# Side-chain replacements in a minibinder against ribosomal protein uS7

The target was small ribosomal subunit protein uS7 from Synechococcus sp.

Target sequence: MSRRNAAVKRPVLPDPQFNNRLATMLVARLMKHGKKSTAQRILSDAFSLIGERTGGDPIELFETAVKNATPLVEVRARRVGGATYQVPMEVRQERGTAMALRWLVSFSRARNGRSMAQKLAGELMDAANEAGSAVRKREETHKMAEANKAFAHYRY

Starting binder sequence: GEFEEKARELFSQQQREQDELYQKAKEDEEDSGDDDDDEDLEEDFYDKFTDLGIKYYKKFEKLKEAQ

Predicted complex (target, then binder):
């Protein structure tokens, strides 16, 4: 029985020359209902808008936005009976990148704008300038971890 | 004092909301039979737990400023 005819028709990342794993991860989080090609177009359109508005390289701006939104510390729950302690812990790089991408997408969706591409471009440009909602979320997460530094000895 | 009493009330409220969030996450995990759903549920829990922490951090900061 042949199951052929499913040749490589799947979309490939729009810019393989950048070898950009972050863009692949962002597309995965942009997807709704398995519509990868739609998510790829949203990102491509957002990059075009960034290029038009900044005159710079959208990929470099995007990487900067993710870096600026990536948390380095967070609190983790440690439960003891009826109490939950917030213990500061370093964030593993993979988790930190995932958190940044999740925040960039979710806060983009919450922005005002006609299209998702416009909203995403705005949030990315803000994050690259150390502003915007995703970066603010990172700052709040760090401040919360610092406020709980007294519990760091419960780390294990 | 009055500050310490208010701070303890906020802490207790935070603990109750965190417990509710934890119980809800356990119920959702028990209803799920799909491994992909379990991974999404775990990320959802940590996002909401972080949000609760930030919410109460802000409330404690306001309480300190009012002192």
């Amino acid at each position: 029985m042949s199951r052929r005819n499913a040749a490589v028709k799947r979309p490939v990342l729009p810019d393989p020359q950048f070898n950009n794993r972050l863009a692949t991860m962002l597309v995965a989080r942009l997807m709704k209902h398995g519509k990868k090609s739609t998510a790829q177009r949203i990102l491509s359109d957002a990059f075009s808008l960034i290029g038009e508005r900044t005159g710079g390289d959208p990929i470099e701006l995007f990487e900067t936005a993710v870096k600026n939104a990536t948390p380095l510390v967070e609190v983790r729950a440690r439960r003891v009976g009826g109490a939950t302690y917030q213990v500061p812990m370093e964030v593993r790089q993979e988790r930190g990148t995932a958190m940044a991408l999740r925040w960039l997408v979710s806060f983009s969706r919450a922005r005002n704008g006609r299209s998702m591409a416009q909203k995403l471009a705005g949030e990315l440009m803000d994050a690259a300038n150390e502003a915007g909602s995703a970066v603010r979320k990172r700052e709040e997460t760090h401040k919360m971890a610092e406020a709980n530094k007294a519990f760091a000895h419960y780390r294990y | 004092g009055e500050f310490e009493e208010k701070a303890r009330e906020l802490f207790s409220q935070q603990q109750r909301e965190q417990d509710e969030l934890y119980q809800k996450a356990k119920e959702d995990e028990e209803d799920s039979g799909d491994d992909d759903d379990d991974e999404d549920l775990e990320e959802d829990f940590y996002d909401k737990f972080t949000d609760l922490g930030i919410k109460y951090y802000k409330k404690f900061e306001k309480l300190k400023e009012a002192q």

All structures, and all judgments of whether a replacement strengthened or weakened binding, were computed rather than measured.

## Tyr22Lys+Thr50Asp

Binder Tyr22 (helix 1) and Thr50 (helix 2) had no assignable contacts, since the starting design could not be placed reliably on the target. The variant was predicted to bind more loosely. It too lacked a reliable placement, so contacts offered no explanation, and the start remained the parent sequence.

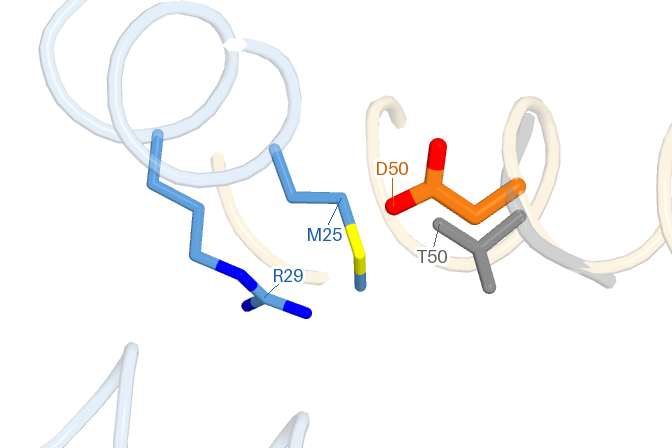
Thr50Asp near target Met25 and Arg29, with the old binder overlaid on the new pose (old side chain gray, new orange, target residues blue). Throughout, dashed lines are the polar contacts of just the one model drawn; the text goes by what most predictions agree on, which may be fewer bonds.

## Asp19Asn+Glu43Asp

Binder Asp19 (helix 1) and Glu43 (helix 2) likewise had no defined partners. Replacing both helped predicted binding, and this variant became the parent sequence. Asn19 hydrogen-bonded to target Thr84, while Asp43 lay against target Arg102 and formed a salt bridge with it. A neutral amide and a shorter acid may each have anchored a helix, but their contributions were not separated.

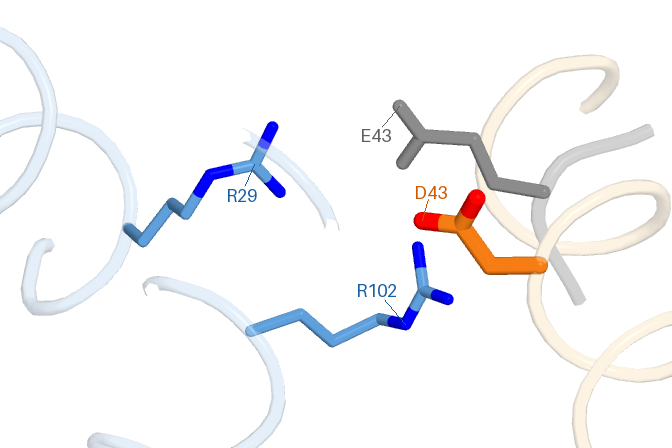
Glu43Asp with target Arg29 and Arg102.

## Phe49Met

Binder Phe49, in helix 2, rested on target strand residues Val75, Arg76, Ala77, Thr84 and Gln86. With methionine, modelled binding dropped. The binder's placement became uncertain, suggesting that a flexible chain could not stand in for the flat ring.

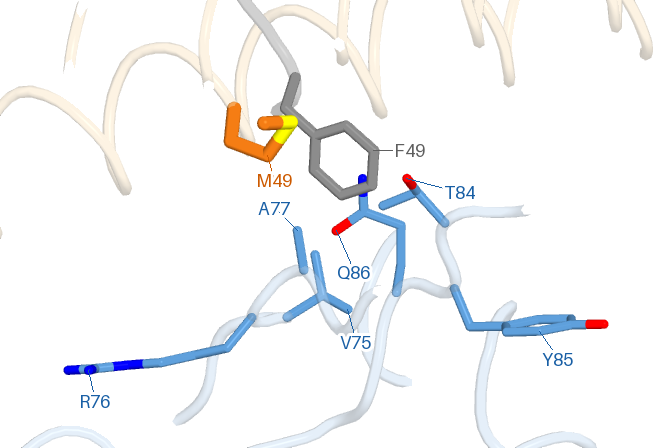
Phe49Met with target Val75 to Ala77 and Thr84 to Gln86.

## Gln15Asn+Phe49Leu

Binder Gln15, in helix 1, touched target Ala83 and Thr84 and hydrogen-bonded to the latter's backbone; binder Phe49 covered the strand patch. Predicted binding was far looser than for the parent sequence. No dependable arrangement emerged, and either the shorter amide or the missing ring could have been responsible.

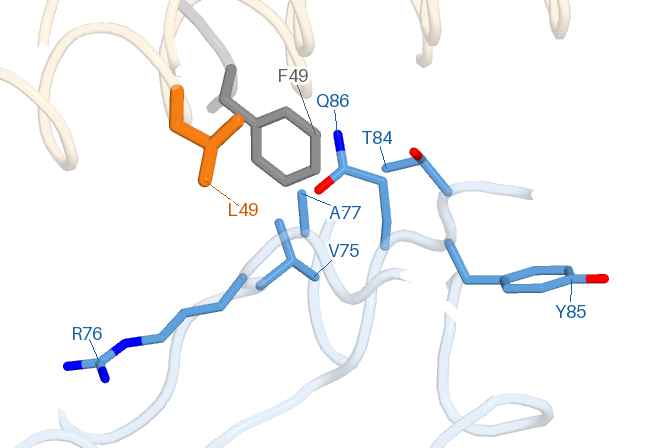
Phe49Leu with target Val75 to Ala77 and Thr84 to Gln86.

## Gly53Met

Binder Gly53, in helix 2, only grazed target Gln86 and Met144. Methionine hurt computed binding greatly and left the docking unresolved. The helix probably approached the target too closely here to admit a long side chain.

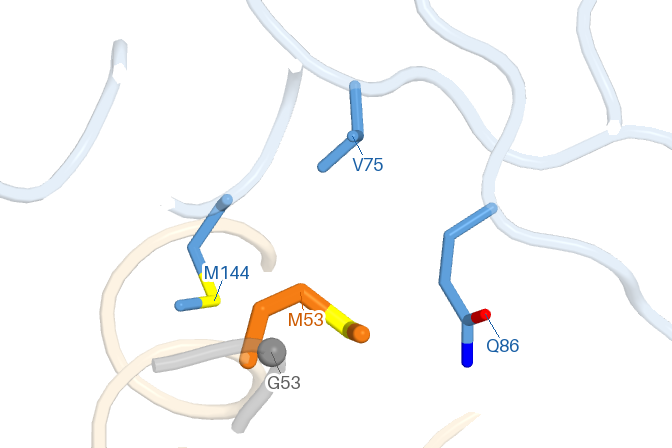
Gly53Met with target Val75, Gln86 and Met144.

## Phe49Leu

Leucine alone replaced binder Phe49 over the target strands. Expected binding fell sharply, with no trustworthy placement. This replacement was therefore damaging even without Gln15Asn, perhaps because a branched side chain covered the patch less fully than a ring.

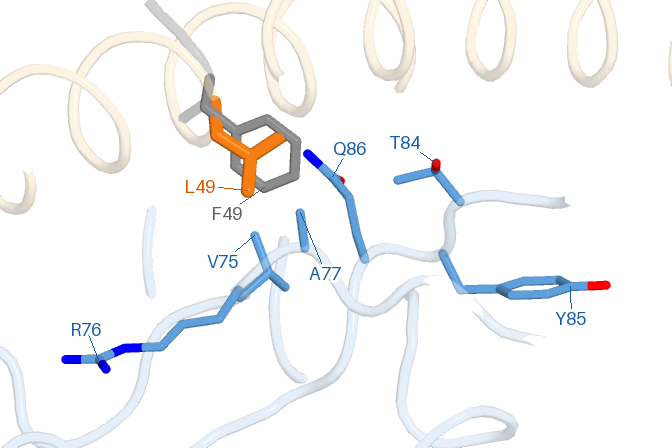
Phe49Leu beside the target strands carrying Ala77 and Gln86.

## Asp47Glu

Binder Asp47, in helix 2, formed a salt bridge with target Arg102. The glutamate variant was predicted to bind far more tightly and became the parent sequence. Glu47 hydrogen-bonded to target Trp103 and paired with target Lys137, while binder Lys58 gained contact with target Glu140. The extra methylene apparently let the same charge reach better-placed partners.

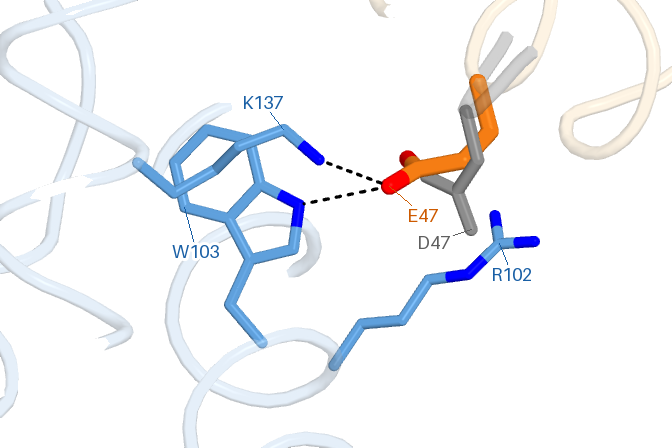
Asp47Glu with target Arg102, Trp103 and Lys137.

## Tyr46Asp

Binder Tyr46, in helix 2, leaned on target Arg76. Aspartate hurt predicted binding severely. Asp46 formed salt bridges with target Arg76 and Arg95, but binder Glu47 lost target Trp103 and Lys137, and binder Lys58 left target Glu140. The new charge pairs may have drawn the helix away from more valuable contacts.

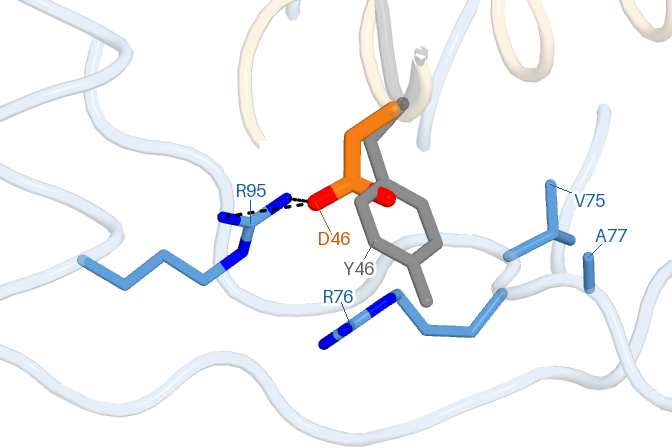
Tyr46Asp with target Val75, Arg76, Ala77 and Arg95.

## Phe49Leu on the Glu47 background

Binder Phe49 now added a backbone hydrogen bond with target Gln86 to its strand packing. Given leucine, modelled binding dropped steeply. The complex was again poorly defined, so Glu47 evidently could not compensate for the missing ring.

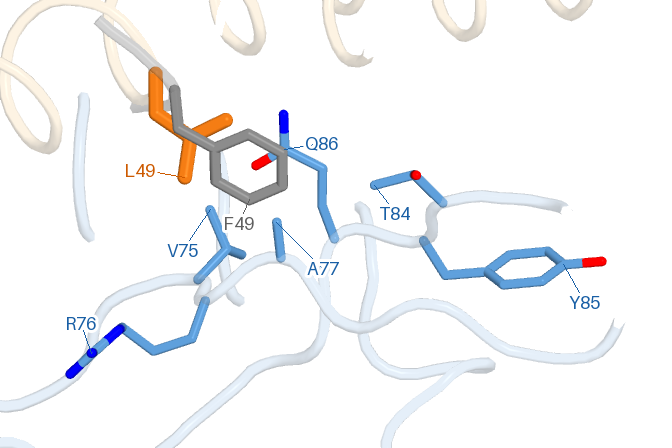
Phe49Leu with target strand residues including Val75 and Gln86.

## Glu39Ala+Phe49Met

Binder Glu39, in helix 2, had no persistent target contact, whereas Phe49 spanned the strand patch. The variant was computed to bind far more loosely. Ala39 also had no steady partner, and Met49 kept only target Ala77. Binder Gln15 gained packing against target Thr84, but binder Tyr22, Phe45 and Glu47 lost target Arg79, Ala77 and Trp103, respectively. Methionine was the likelier cause, given its earlier result, though Glu39Ala was not isolated.

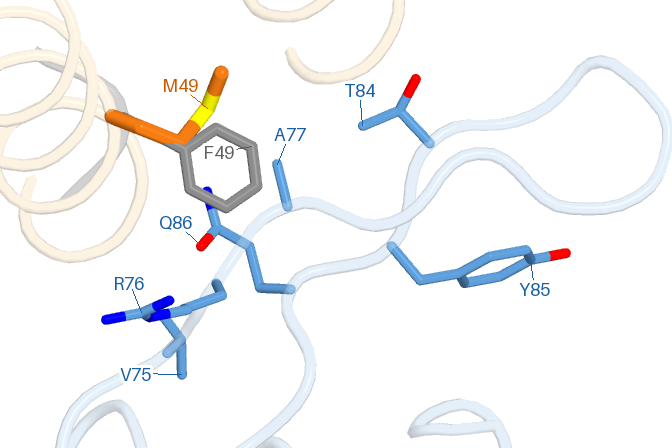
Phe49Met with target Ala77 and neighboring strand residues.

## Tyr46Gln

Glutamine replaced the binder tyrosine lying against target Arg76. This hurt predicted binding. Gln46 still touched Arg76 and hydrogen-bonded to the backbone of target Val75, and binder Glu42 gained a salt bridge with Arg76. However, target Gln86 lost its packing with binder Gln18 and its backbone hydrogen bond with binder Phe49, and binder Lys58 left target Glu140. As with aspartate, removing the ring seemed to unsettle contacts elsewhere.

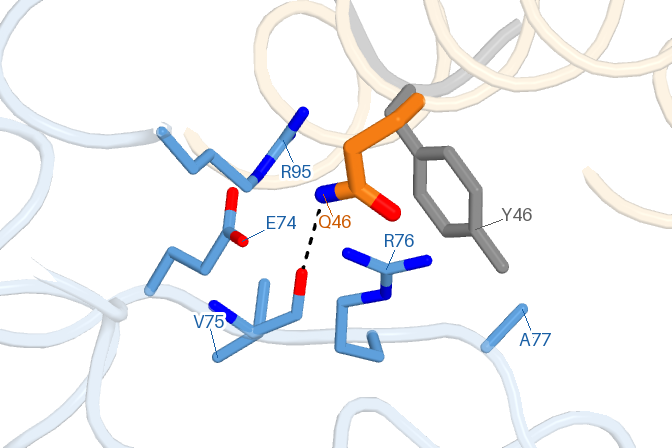
Tyr46Gln with target Glu74 to Ala77 and Arg95.

## Phe45Leu

Binder Phe45, in helix 2, sat against target Ala77. With leucine, expected binding fell substantially, and no clear binding mode remained. Reaching that small target side chain may have required the larger ring.

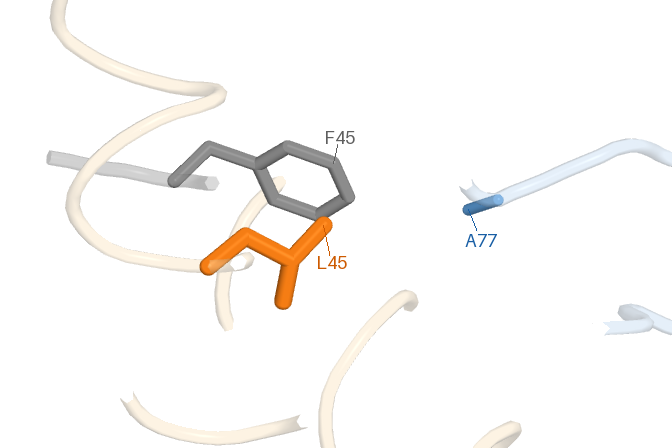
Phe45Leu with target Ala77.

## Ile54His

Binder Ile54, in helix 2, nestled among target helix residues Lys137, Glu140 and Met144. The histidine variant was predicted to be a far looser binder and could not be positioned reliably. A polar ring probably suited the methionine and the hydrocarbon stems of the charged residues less well than isoleucine did.

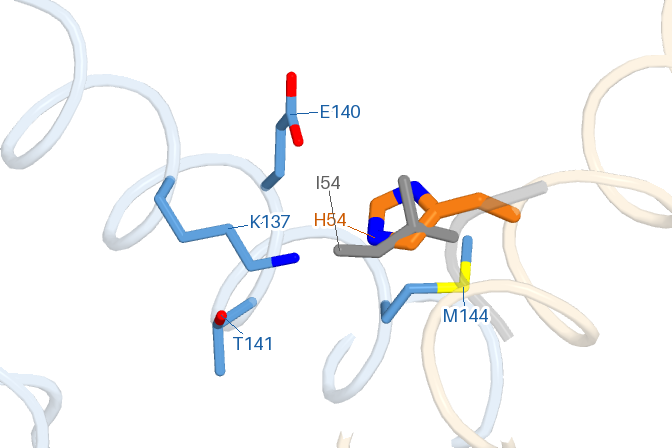
Ile54His with target Lys137, Glu140, Thr141 and Met144.

## Tyr57Pro

Binder Tyr57, in helix 2, covered target Lys143, Met144 and Ala147. Proline hurt modelled binding badly, leaving the placement uncertain. It removed a broad packing surface and, lacking a backbone NH, may also have distorted the helix.

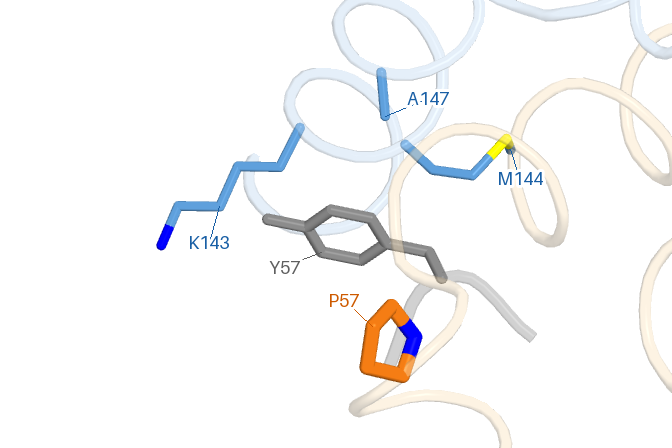
Tyr57Pro overlaid on the parent sequence's pose, with target Lys143, Met144 and Ala147.

## Phe49Tyr

This replacement added a hydroxyl to the binder ring seated on the target strands. Computed binding dropped sharply, and the docking was no longer credible. Aromaticity alone was apparently insufficient; the hydroxyl may have been crowded or buried without a partner.

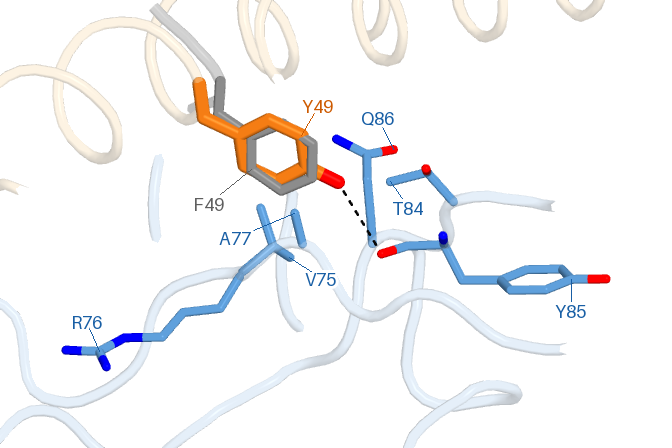
Phe49Tyr with target Val75 to Ala77 and Thr84 to Gln86.

## Gln18Asn

Binder Gln18, in helix 1, packed against target Thr84 and Gln86, hydrogen-bonding to Gln86 and the Thr84 backbone. The variant was predicted to bind far more tightly and became the parent sequence. Asn18 kept those hydrogen bonds, giving up only the packing against Gln86. Binder Phe11 now touched target Tyr85, binder Gln14 hydrogen-bonded to target Gln86, and binder Glu42 paired with target Arg76, although binder Lys58 lost its packing against target Glu140. The shorter amide plausibly let helix 1 settle closer to the strand.

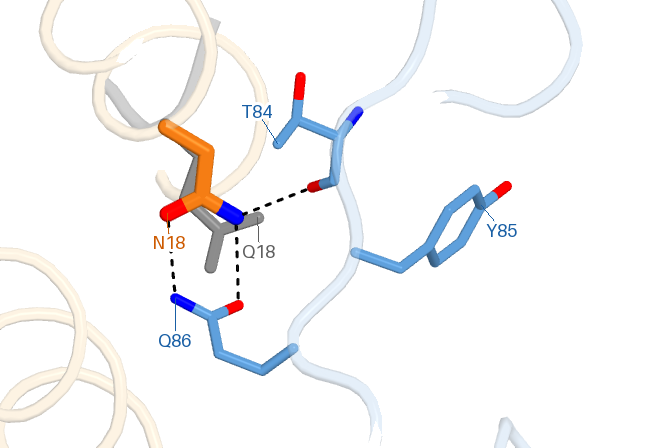
Gln18Asn with target Thr84, Tyr85 and Gln86.

## Phe49Val

The patch under binder Phe49 now also included target Tyr85. Valine hurt predicted binding greatly, and no reliable complex resulted. It was probably too short to span the strands, and its beta branching is also unfavorable in helices.

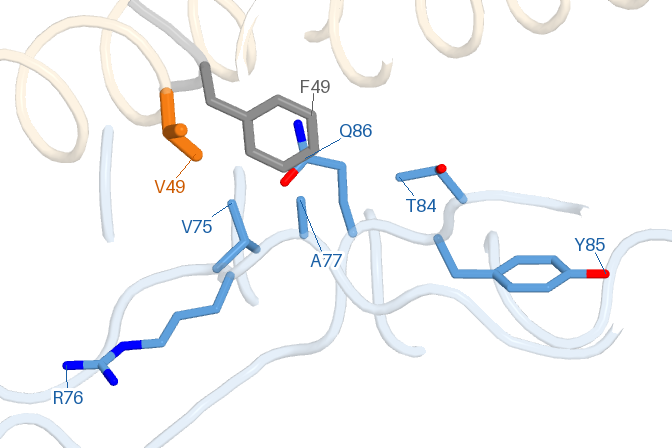
Phe49Val with target Val75 to Ala77 and Thr84 to Gln86.

## Phe49Leu on the Asn18 background

Binder Phe49 contacted target Val75 to Ala77 and Thr84 to Gln86. Given leucine, modelled binding dropped, and the parent sequence was retained. Leu49 kept the backbone hydrogen bond and much of the packing but missed target Thr84 and Tyr85. Binder Asn18 gained packing against target Gln86, while binder Gln14 lost its hydrogen bond there and binder Tyr46 lost its contacts with target Ala77. The surrounding interface seemingly cushioned the loss of the ring without making up for it.

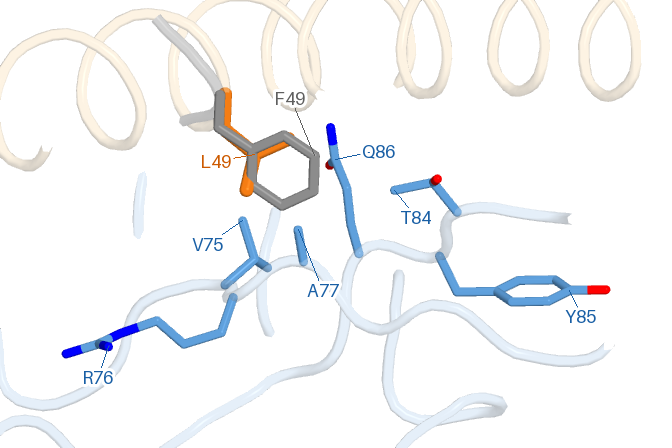
Phe49Leu with target strand residues including Thr84, Tyr85 and Gln86.

## Gln18Asn+Asp19Asn+Glu43Asp+Asp47Glu

The best design carried these four replacements. It had a confidently modelled interface and was predicted to bind far better than the start.

Final sequence: GEFEEKARELFSQQQRENNELYQKAKEDEEDSGDDDDDEDLEDDFYEKFTDLGIKYYKKFEKLKEAQ

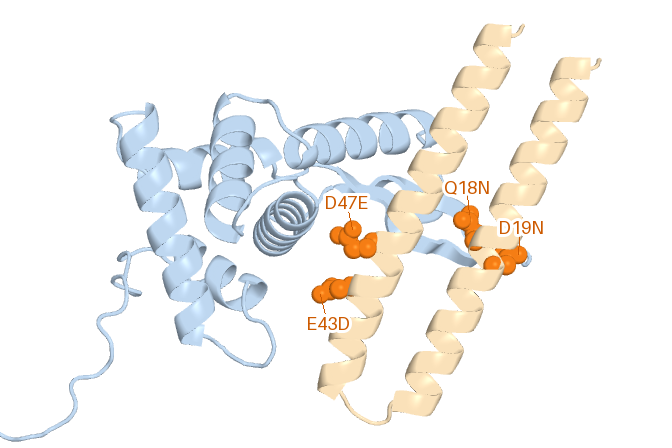
The whole complex, target pale blue and binder pale orange, with the side chains from Gln18Asn+Asp19Asn+Glu43Asp+Asp47Glu as orange spheres.

The predictions favored phenylalanine at binder position 49 across the target strands, supported by rings at 45 and 46. Against the target helix around Met144, they favored keeping tiny Gly53, aliphatic Ile54 and aromatic Tyr57. Polar positions appeared sensitive to length: asparagine at 18 suited target Thr84 and Gln86, and glutamate at 47 reached target Trp103. Binder Asn19 and Asp43, favored as a pair, ended with the amide bonded to target Arg79 and Thr84 and the acid paired with target Arg95. Binder Glu42, Asp51 and Lys58, never varied, formed salt bridges with target Arg76, Lys137 and Glu140, respectively.

The predictions disfavored every alternative tried at binder position 49, leucine at 45, bulk at 53, a polar ring at 54, proline at 57, and trading the Tyr46 ring for local polar contacts.